Q: The target is the Activator of Hsp90 ATPase homologue 1/2-like C-terminal domain-containing protein from Alphaproteobacteria, possibly just one domain of it.

Target sequence: MLARTEKMADDELVIERVFDAPVALVWRIWSDPEHLKRWFGPADFTCPVFELDFREGGTYRAMIHADKYGDSWFGGTFAQIRPNEKIVMSFAWEEGSGETHDTTITVTFAEKDGRTVQRFRQAPFPDVESRDSHYDGWSECLDKGLAYGERLAGEA

Starting design, a 63-residue minibinder: MKTYTEEELRELIAEYRALKKREREISKLPKSERSAWGFYLLRARVKNLGEEIREARAALAAR

A model of the two together, with the target as the first chain:
Amino acid sequence: MLARTEKMADDELVIERVFDAPVALVWRIWSDPEHLKRWFGPADFTCPVFELDFREGGTYRAMIHADKYGDSWFGGTFAQIRPNEKIVMSFAWEEGSGETHDTTITVTFAEKDGRTVQRFRQAPFPDVESRDSHYDGWSECLDKGLAYGERLAGEA
Amino acid sequence: MKTYTEEELRELIAEYRALKKREREISKLPKSERSAWGFYLLRARVKNLGEEIREARAALAAR
Repeated sequence: MLARTEKMADDELVIERVFDAPVALVWRIWSDPEHLKRWFGPADFTCPVFELDFREGGTYRAMIHADKYGDSWFGGTFAQIRPNEKIVMSFAWEEGSGETHDTTITVTFAEKDGRTVQRFRQAPFPDVESRDSHYDGWSECLDKGLAYGERLAGEA
Repeated sequence: MKTYTEEELRELIAEYRALKKREREISKLPKSERSAWGFYLLRARVKNLGEEIREARAALAAR
């Protein structure tokens, strides 16, 4: 299939998830800091801080925590926000510790038959090790977001 | 020019030793029992702390 062979350059990651939930609900878990704090972070991490000015030109700053790994601060600026369709934001770790460069995250949403297809892309990474570590971490994080969003949908 | 106190250097060294020990312990775990993201960030923090300790020693030696 054509799309698979074009997906991941060595400096990018792409992760898709399908929510059994309407797009407005999925949008809400990305746009409300009280929701973000409930699901953000890879497995075994919590997200005690998520400060969010959710508008184009607005900034965000967050921290994920695990006792084994400590506190990890990150943030960025929103370049585009198209309600229920697209978020484009910069991403960088604050500590200066990760050798993490500024990257761009693009999240798109499309509703099909009462379900939401979410596509998460981040690039450019400085090397494959950084990309693979973030791919594994985002995969766990986005699994938590999927479970959280579907739980909220079940509560409606 | 960044300056350091002797107490600050001792604190950096103590933190470095704790993180280095933690890094070694986690490196022995199966991949399924560790966070790829968390371990990547921990390794970077250990490296940065080692660099800061070298800077602190140099700054204190120059005084």

Where do they meet?

A: The target offers a helical stretch from Glu129 to Gly137, strand residues including Tyr69 and Trp93, and loops carrying Pro42, Phe45, Lys68 and Glu95 to Glu99. The binder engages mainly through its second helix, helped by the preceding loop and Ile26 in its first helix. All structures and effects on binding here are a model's predictions, presumably reasonable but unmeasured.

Q: How does a candidate with Trp37Leu, in the binder's second helix, fare?

A: It is predicted to bind far more tightly and becomes the working design. Tryptophan lies against target Pro42, Trp93, His134, Gly137 and Trp138, and hydrogen-bonds to His134. Leucine gives up that bond, Pro42 and Trp138, but adds Ser133. A more compact hydrophobic group may let the helix seat better, despite reaching less of the target.

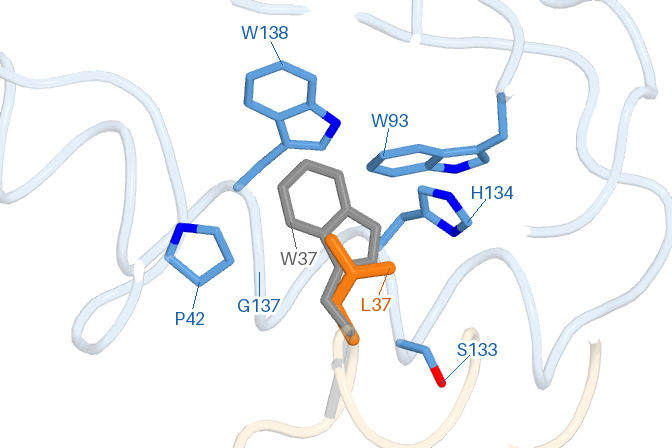
Trp37Leu beside target Trp93, Ser133, His134 and Gly137, with the old side chain gray, the new one orange and target residues blue. The close-ups each come from a single predicted structure, whose polar contacts are dashed; the discussion ignores those that don't recur across predictions.

Q: What about its neighbor, with Ala36Arg?

A: That ranks about the same, so alanine stays. Alanine rests on target Asp136, while arginine also reaches Ser133 and forms salt bridges with Asp132 and Asp136. The cost of ordering and desolvating a long charged side chain may cancel the gain.

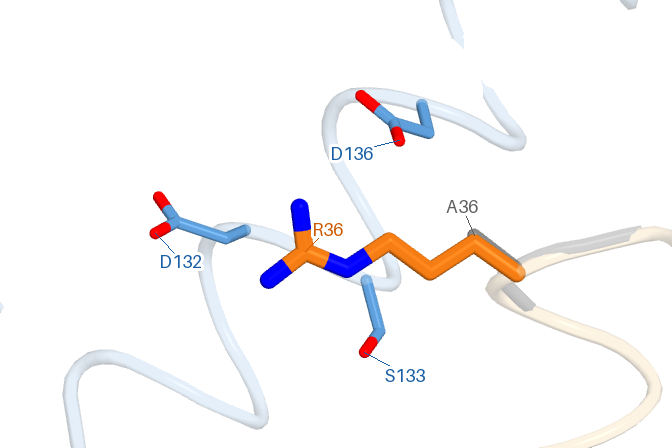
Ala36Arg with target Asp132, Ser133 and Asp136.

Q: And Ile26Leu, in the first helix?

A: Predicted binding is essentially unchanged, and isoleucine is kept. Both isomers lean on target Lys68 and Tyr69, which seem indifferent to where the side chain branches.

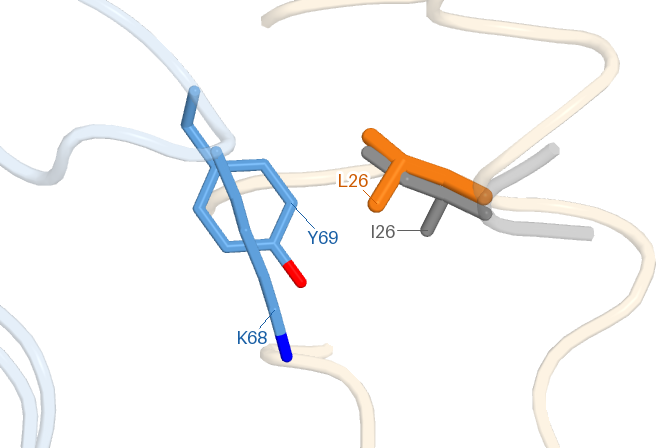
Ile26Leu with target Lys68 and Tyr69.

Q: What does Tyr40Arg do in the second helix?

A: The candidate is expected to be a weaker binder and is dropped. In the working design, tyrosine hydrogen-bonds to target Glu99 and spreads across Glu129, Ser130, Ser133 and His134. Arginine makes a salt bridge with Glu99 but otherwise packs only against Ser130, and binder Arg43 loses its bridge to target Glu129. A charge pair apparently cannot replace the ring's broad contact.

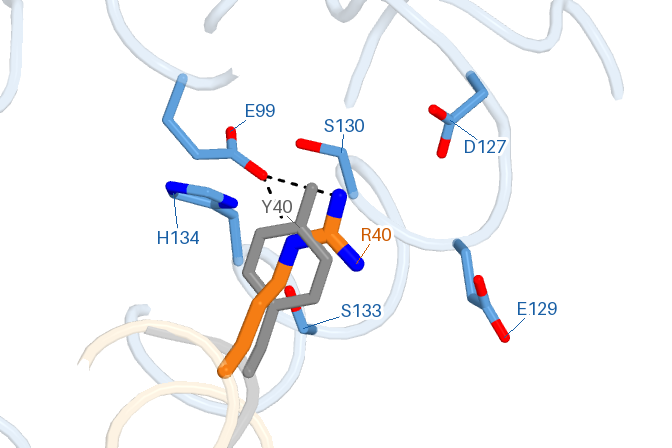
Tyr40Arg with target Glu99, Glu129, Ser130, Ser133 and His134.

Q: Suppose Ala36Ser, Ala44Val, Arg45Lys and Asn48Gln come together along that helix?

A: This candidate ranks better, and all four edits enter the working design. Ser36 adds a hydrogen bond to target Asp136, and Val44 rests on target Gly98 as alanine does. Arginine at 45 bonds to the target backbone at Tyr69 and Gly96; lysine bonds to it at Tyr69 and Asp71, and also to Ser72. Asn48 only grazes target Gly98, whereas the longer glutamine bonds to the backbone of Gly96 and Gly98. Binder Leu37 loses touch with target Trp93. The new polar contacts plausibly help, but no single edit can be credited.

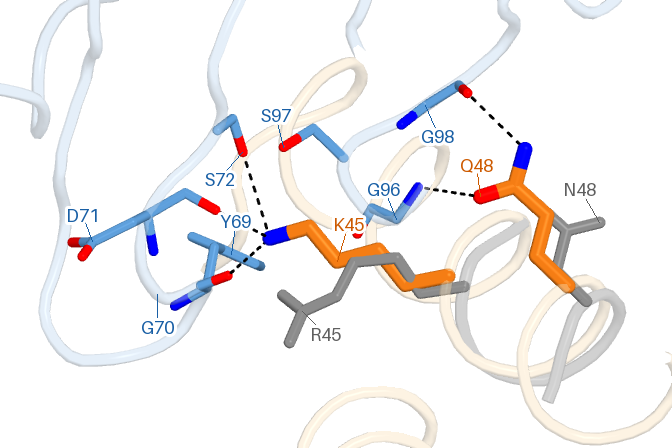
Arg45Lys and Asn48Gln with target Tyr69, Asp71, Ser72, Gly96 and Gly98.

Q: How about Gly38Trp, also in the second helix?

A: By the model, it is far less likely to bind, so glycine remains. Glycine just brushes target Phe45 and Tyr69. Tryptophan presses against both and bonds to the Tyr69 backbone, but binder Lys45 loses its own bond there and binder Ile26 leaves target Lys68. The bulk probably disturbs the surrounding fit.

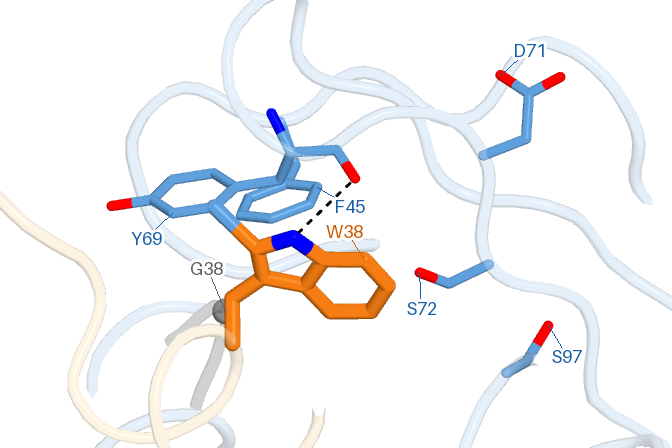
Gly38Trp with target Phe45, Tyr69 and Ser72.

Q: What comes of Arg22Met, Ile26Val, Ser36Ala and Phe39Leu, spread over both helices?

A: The ranking holds about level, and none is adopted. Met22 settles against target Lys68 and Tyr69, where arginine makes only glancing contact with the loop, while Val26 keeps Tyr69 but loses Lys68. Position 39 hardly meets the target either way. The bonds from binder Ser36 to target Asp136 and binder Arg43 to target Glu129 disappear, so neither looks indispensable, though gains could be masking losses.

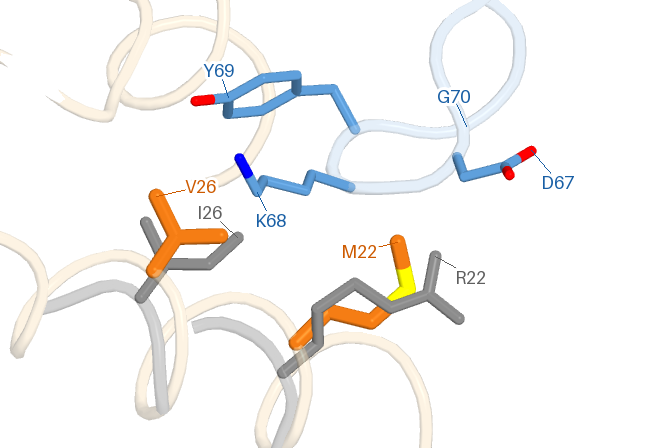
Arg22Met and Ile26Val with target Asp67, Lys68, Tyr69 and Gly70.

Q: And Arg43Lys alone?

A: It is expected to bind about as well, and arginine stays. Either residue reaches from the second helix to form a salt bridge with target Glu129, so the two positive groups appear interchangeable.

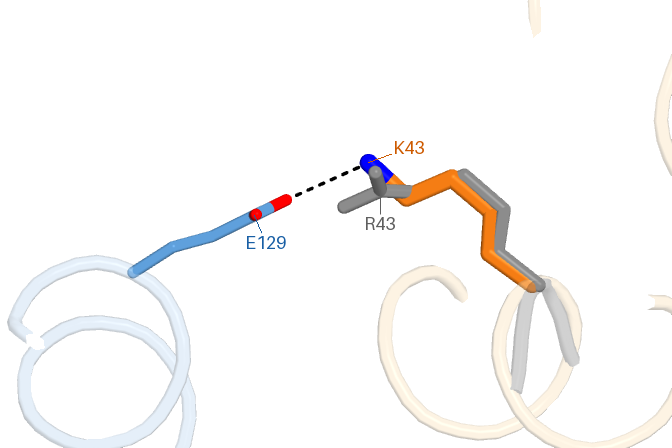
Arg43Lys with target Glu129.

Q: Take Arg22Asn, Arg34Leu, Tyr40Arg and Leu42Phe together. What happens?

A: The candidate ranks far worse and is set aside. Arg40 again trades the ring's wide contact for a salt bridge with target Glu99. Phe42 lies more fully against target Tyr69 than leucine does, while Asn22 and Leu34 offer little or no contact. The binder's loop also rearranges: Glu33 and Ser35 lose their backbone bonds to target Lys68 and Tyr69, and Glu33 finds new polar contacts but nears the like-charged target Asp44. Tyr40Arg hurts alone, so it probably explains part of the drop.

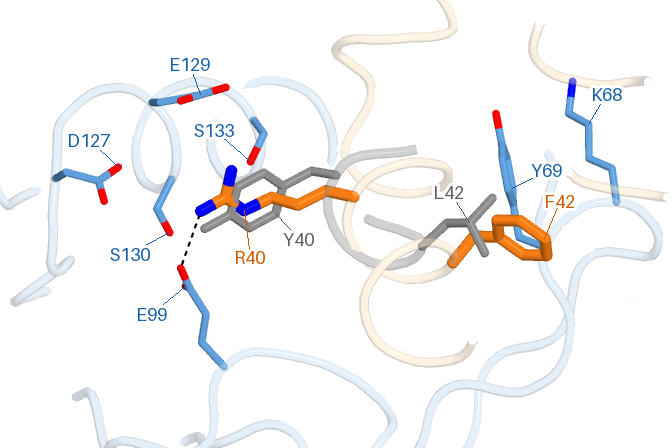
Tyr40Arg and Leu42Phe with target Tyr69, Glu99 and Ser130.

Q: What is the effect of Val44Met?

A: The model finds binding about equally likely, and valine is retained. Valine sits against target Gly98, which methionine only skims, so that contact seems to contribute little.

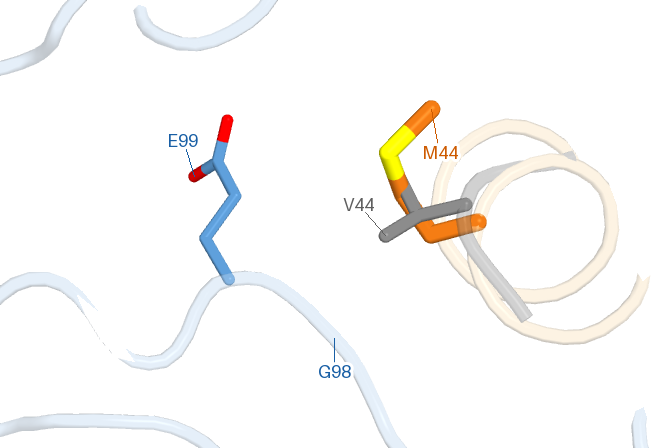
Val44Met with target Gly98 and Glu99.

Q: And Glu52Lys, farther along the second helix?

A: No real shift in binding is predicted, so glutamate stays. Neither side chain makes lasting contact with the target, which likely explains why reversing the charge does so little.

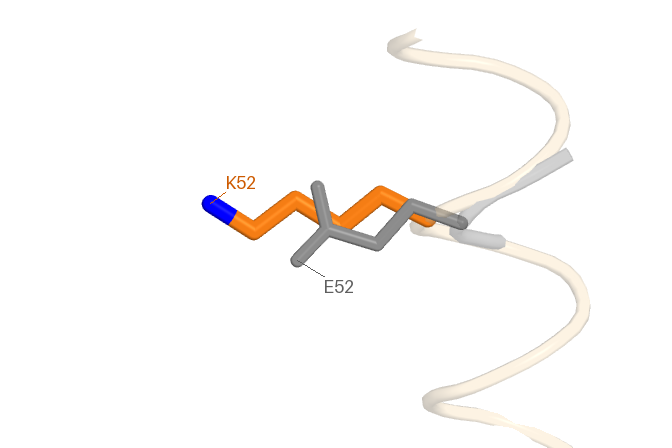
Glu52Lys, with no target residue close enough to be drawn.

Q: How do Ile26Val, Leu37Trp, Phe39Tyr and Lys45Arg do as a set?

A: They are predicted to bind more weakly and are not carried forward. Trp37 regains target Pro42, Trp93, Trp138 and the bond to His134. Arg45 swaps lysine's bonds to target Asp71 and Ser72 for one to the Gly96 backbone. Val26 loses target Lys68, and Tyr39 remains marginal. The result fits the earlier preference for leucine at 37, though the other edits may contribute.

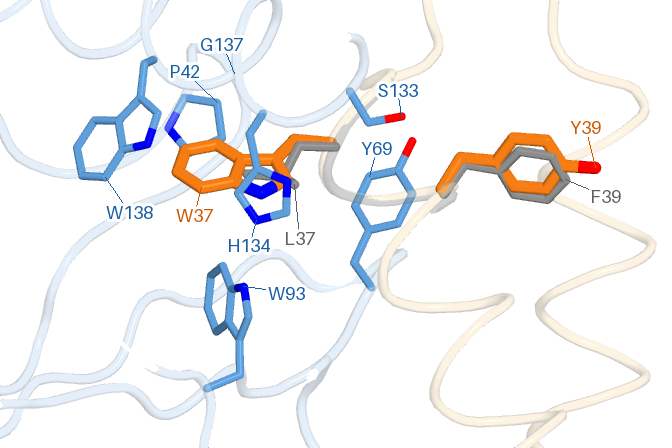
Leu37Trp and Phe39Tyr with target Pro42, Tyr69, Trp93, His134 and Trp138.

Q: What about Ile26Ser and Arg43Gln, with Glu33Lys and Ser35Arg in the loop?

A: A far weaker binder is expected, and the working design stands. The pose shifts, and Lys33 pairs with target Asp44, but the backbone bonds from binder positions 33 and 35 to target Lys68 and Tyr69 are gone. Ser26 scarcely reaches the residues isoleucine leans on, Gln43 loses target Glu129, and binder Ser36 leaves target Asp136. With both sides of the site loosened, no one edit can be blamed.

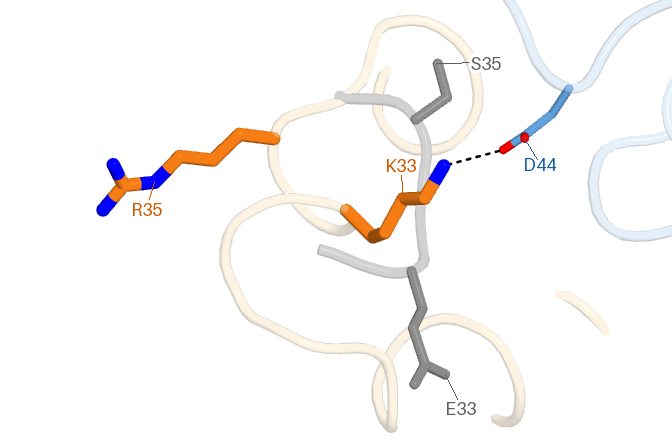
Ser35Arg and Glu33Lys with target Asp44, the old binder laid onto the new pose.

Q: And Arg22Gln, Leu37Val, Phe39Leu and Gln48Leu?

A: This candidate ranks far worse and is discarded. Val37 keeps leucine's partners and adds target Pro42, Gln22 bonds to the backbone of target Lys68, and Leu39 stays peripheral. Leu48 touches target Gly96 but cannot make glutamine's hydrogen bonds, and binder Arg43 loses its salt bridge. Those losses may matter, as may valine's poorer helix propensity, but the causes are not separated.

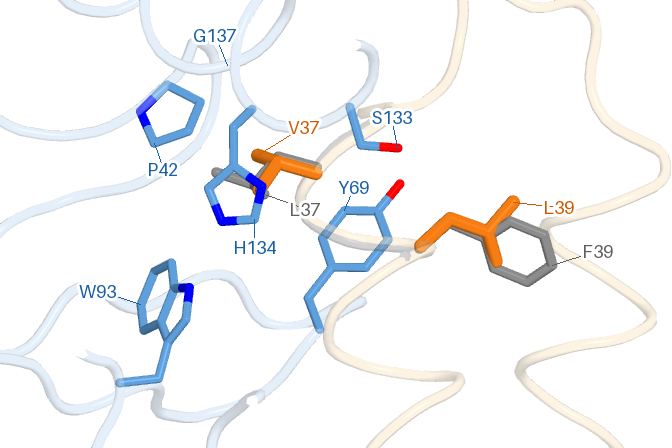
Leu37Val and Phe39Leu with target Pro42, Tyr69, Ser133, His134 and Gly137.

Q: Where does a candidate with Ser36Thr, Leu37His, Phe39Ala and Lys45Arg land?

A: It is far less likely to bind, by the model, so nothing is kept. Thr36 lacks serine's bond to target Asp136, His37 adds hydrogen bonding to target Ser133, and Ala39 is still at the fringe. Arg45 bonds to the target's Gly96 backbone instead of Tyr69, Asp71 and Ser72, while binder Gln48 loses its Gly96 bond. A polar ring in leucine's place and the disrupted bonding around 45 are both plausible causes.

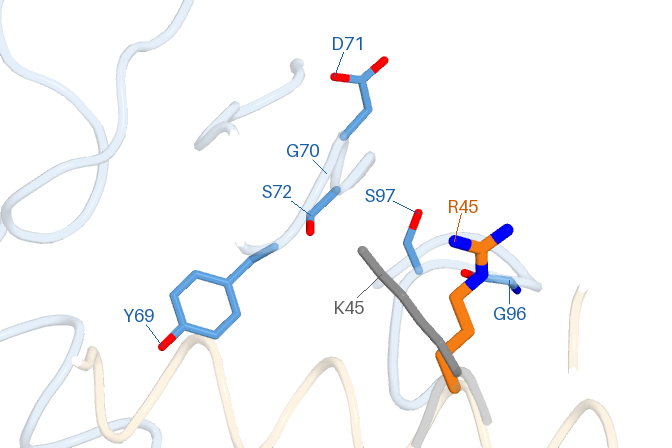
Lys45Arg with target Tyr69, Asp71, Ser72, Gly96 and Ser97.

Q: What does Gly38Ile do?

A: Predicted binding is far weaker, and glycine stays. Isoleucine reaches target Phe45, Tyr69 and Trp93, far more contact than glycine makes. Yet binder Lys45 loses its bonds to the target backbone at Tyr69 and Asp71, and binder Tyr40 comes off target His134. As with tryptophan, added bulk seems to push the helix out of its seat.

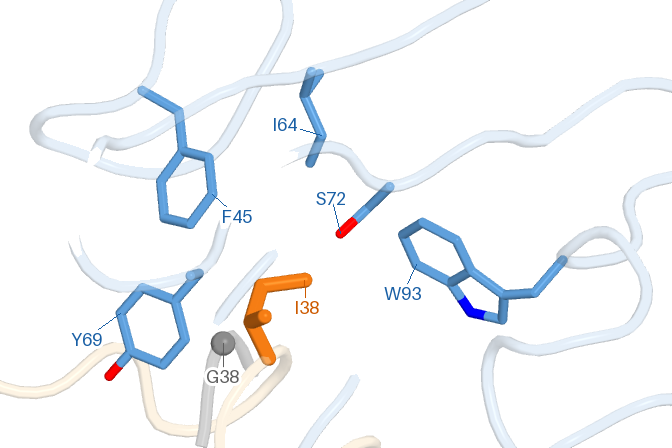
Gly38Ile with target Phe45, Tyr69 and Trp93.

Q: How do Arg34Asp, Tyr40Leu, Leu41Ile and Gln48Leu fare together?

A: They rank far worse and are left behind. The model cannot place this binder reliably, so its new contacts are unknown. The edits remove Tyr40's ring and Gln48's amide, reshape the residue facing target Trp93 and reverse a charge in the binder's loop. Any of these could contribute.

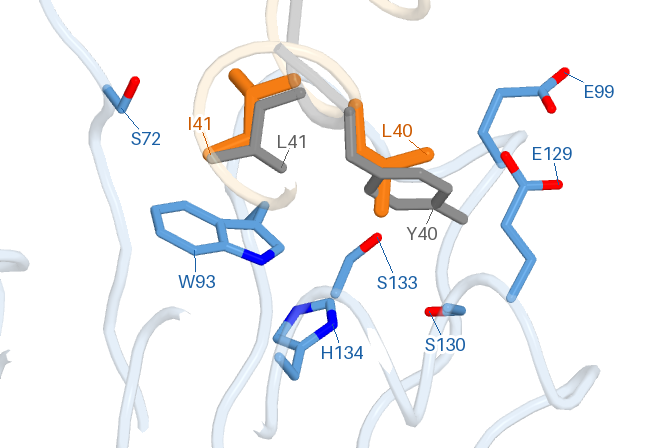
Tyr40Leu and Leu41Ile with target Trp93, Glu99, Ser130 and His134.

Q: And Leu41Val by itself?

A: The model expects a far weaker binder, so leucine is retained. Both residues touch target Trp93, and binder Leu37 even gains target Pro42 and Trp93, so the contacts do not explain the drop. Perhaps a side chain branched close to the backbone fills the space less well or destabilizes the helix.

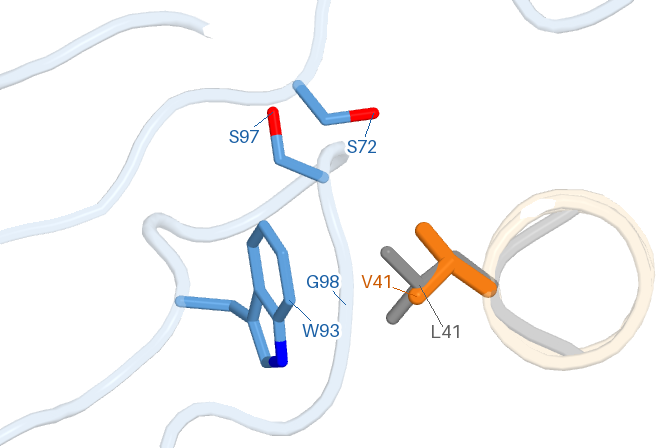
Leu41Val with target Ser72, Trp93, Ser97 and Gly98.

Q: What about Glu33Asp, Arg34Ala, Val44Ile and Lys45Arg?

A: This candidate is predicted to bind more weakly and is not adopted. Asp33 loses the backbone bond to target Lys68, and Arg45 again exchanges target Asp71 and Ser72 for Gly96. Ala34 still only brushes target Tyr69, and Ile44 meets target Gly98 as valine does. The changes at 33 and 45 are the likelier causes, though neither is isolated.

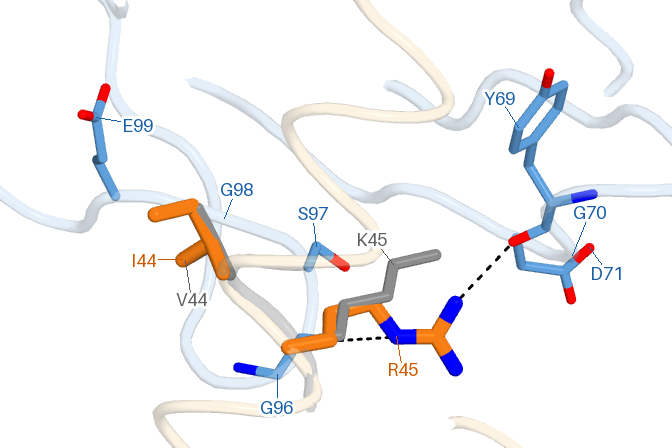
Lys45Arg and Val44Ile with target Tyr69, Asp71, Gly96 and Gly98.

Q: Which design is best overall?

A: The one carrying Ala36Ser, Trp37Leu, Ala44Val, Arg45Lys and Asn48Gln. It ranks far better than the start, and its predicted interface is confident.

Final sequence: MKTYTEEELRELIAEYRALKKREREISKLPKSERSSLGFYLLRVKVKQLGEEIREARAALAAR

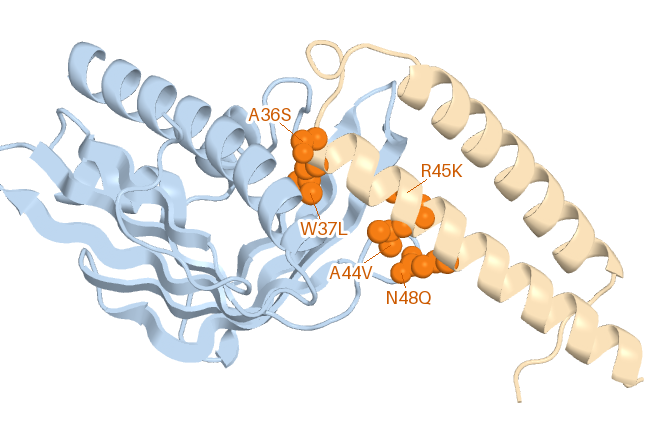
The whole final complex, with the target pale blue, the binder pale orange and side chains that differ from the start as orange spheres.

Q: What does this target want from a binder?

A: The predictions favor a closely seated helix with four central positions: leucine at 37 against target Ser133, His134 and Gly137; glycine at 38 beside target Phe45 and Tyr69; tyrosine at 40 spanning target Glu99 and the target helix; and leucine at 41 on target Trp93. Single edits support each of these.

Around them, the predictions favor Lys45 and Gln48 hydrogen-bonding to the target's backbone, and a binder loop whose positions 33 and 35 hold target Lys68 and Tyr69, though that evidence comes from combined edits. Position 26 accepts isoleucine or leucine and 43 either arginine or lysine, while 36, 44 and 52 appear tolerant.

The changes to avoid are tryptophan at 37, bulk at 38, arginine at 40 and valine at 41. Extra contacts or salt bridges do not by themselves improve predicted binding, especially when they unsettle the neighbors' fit.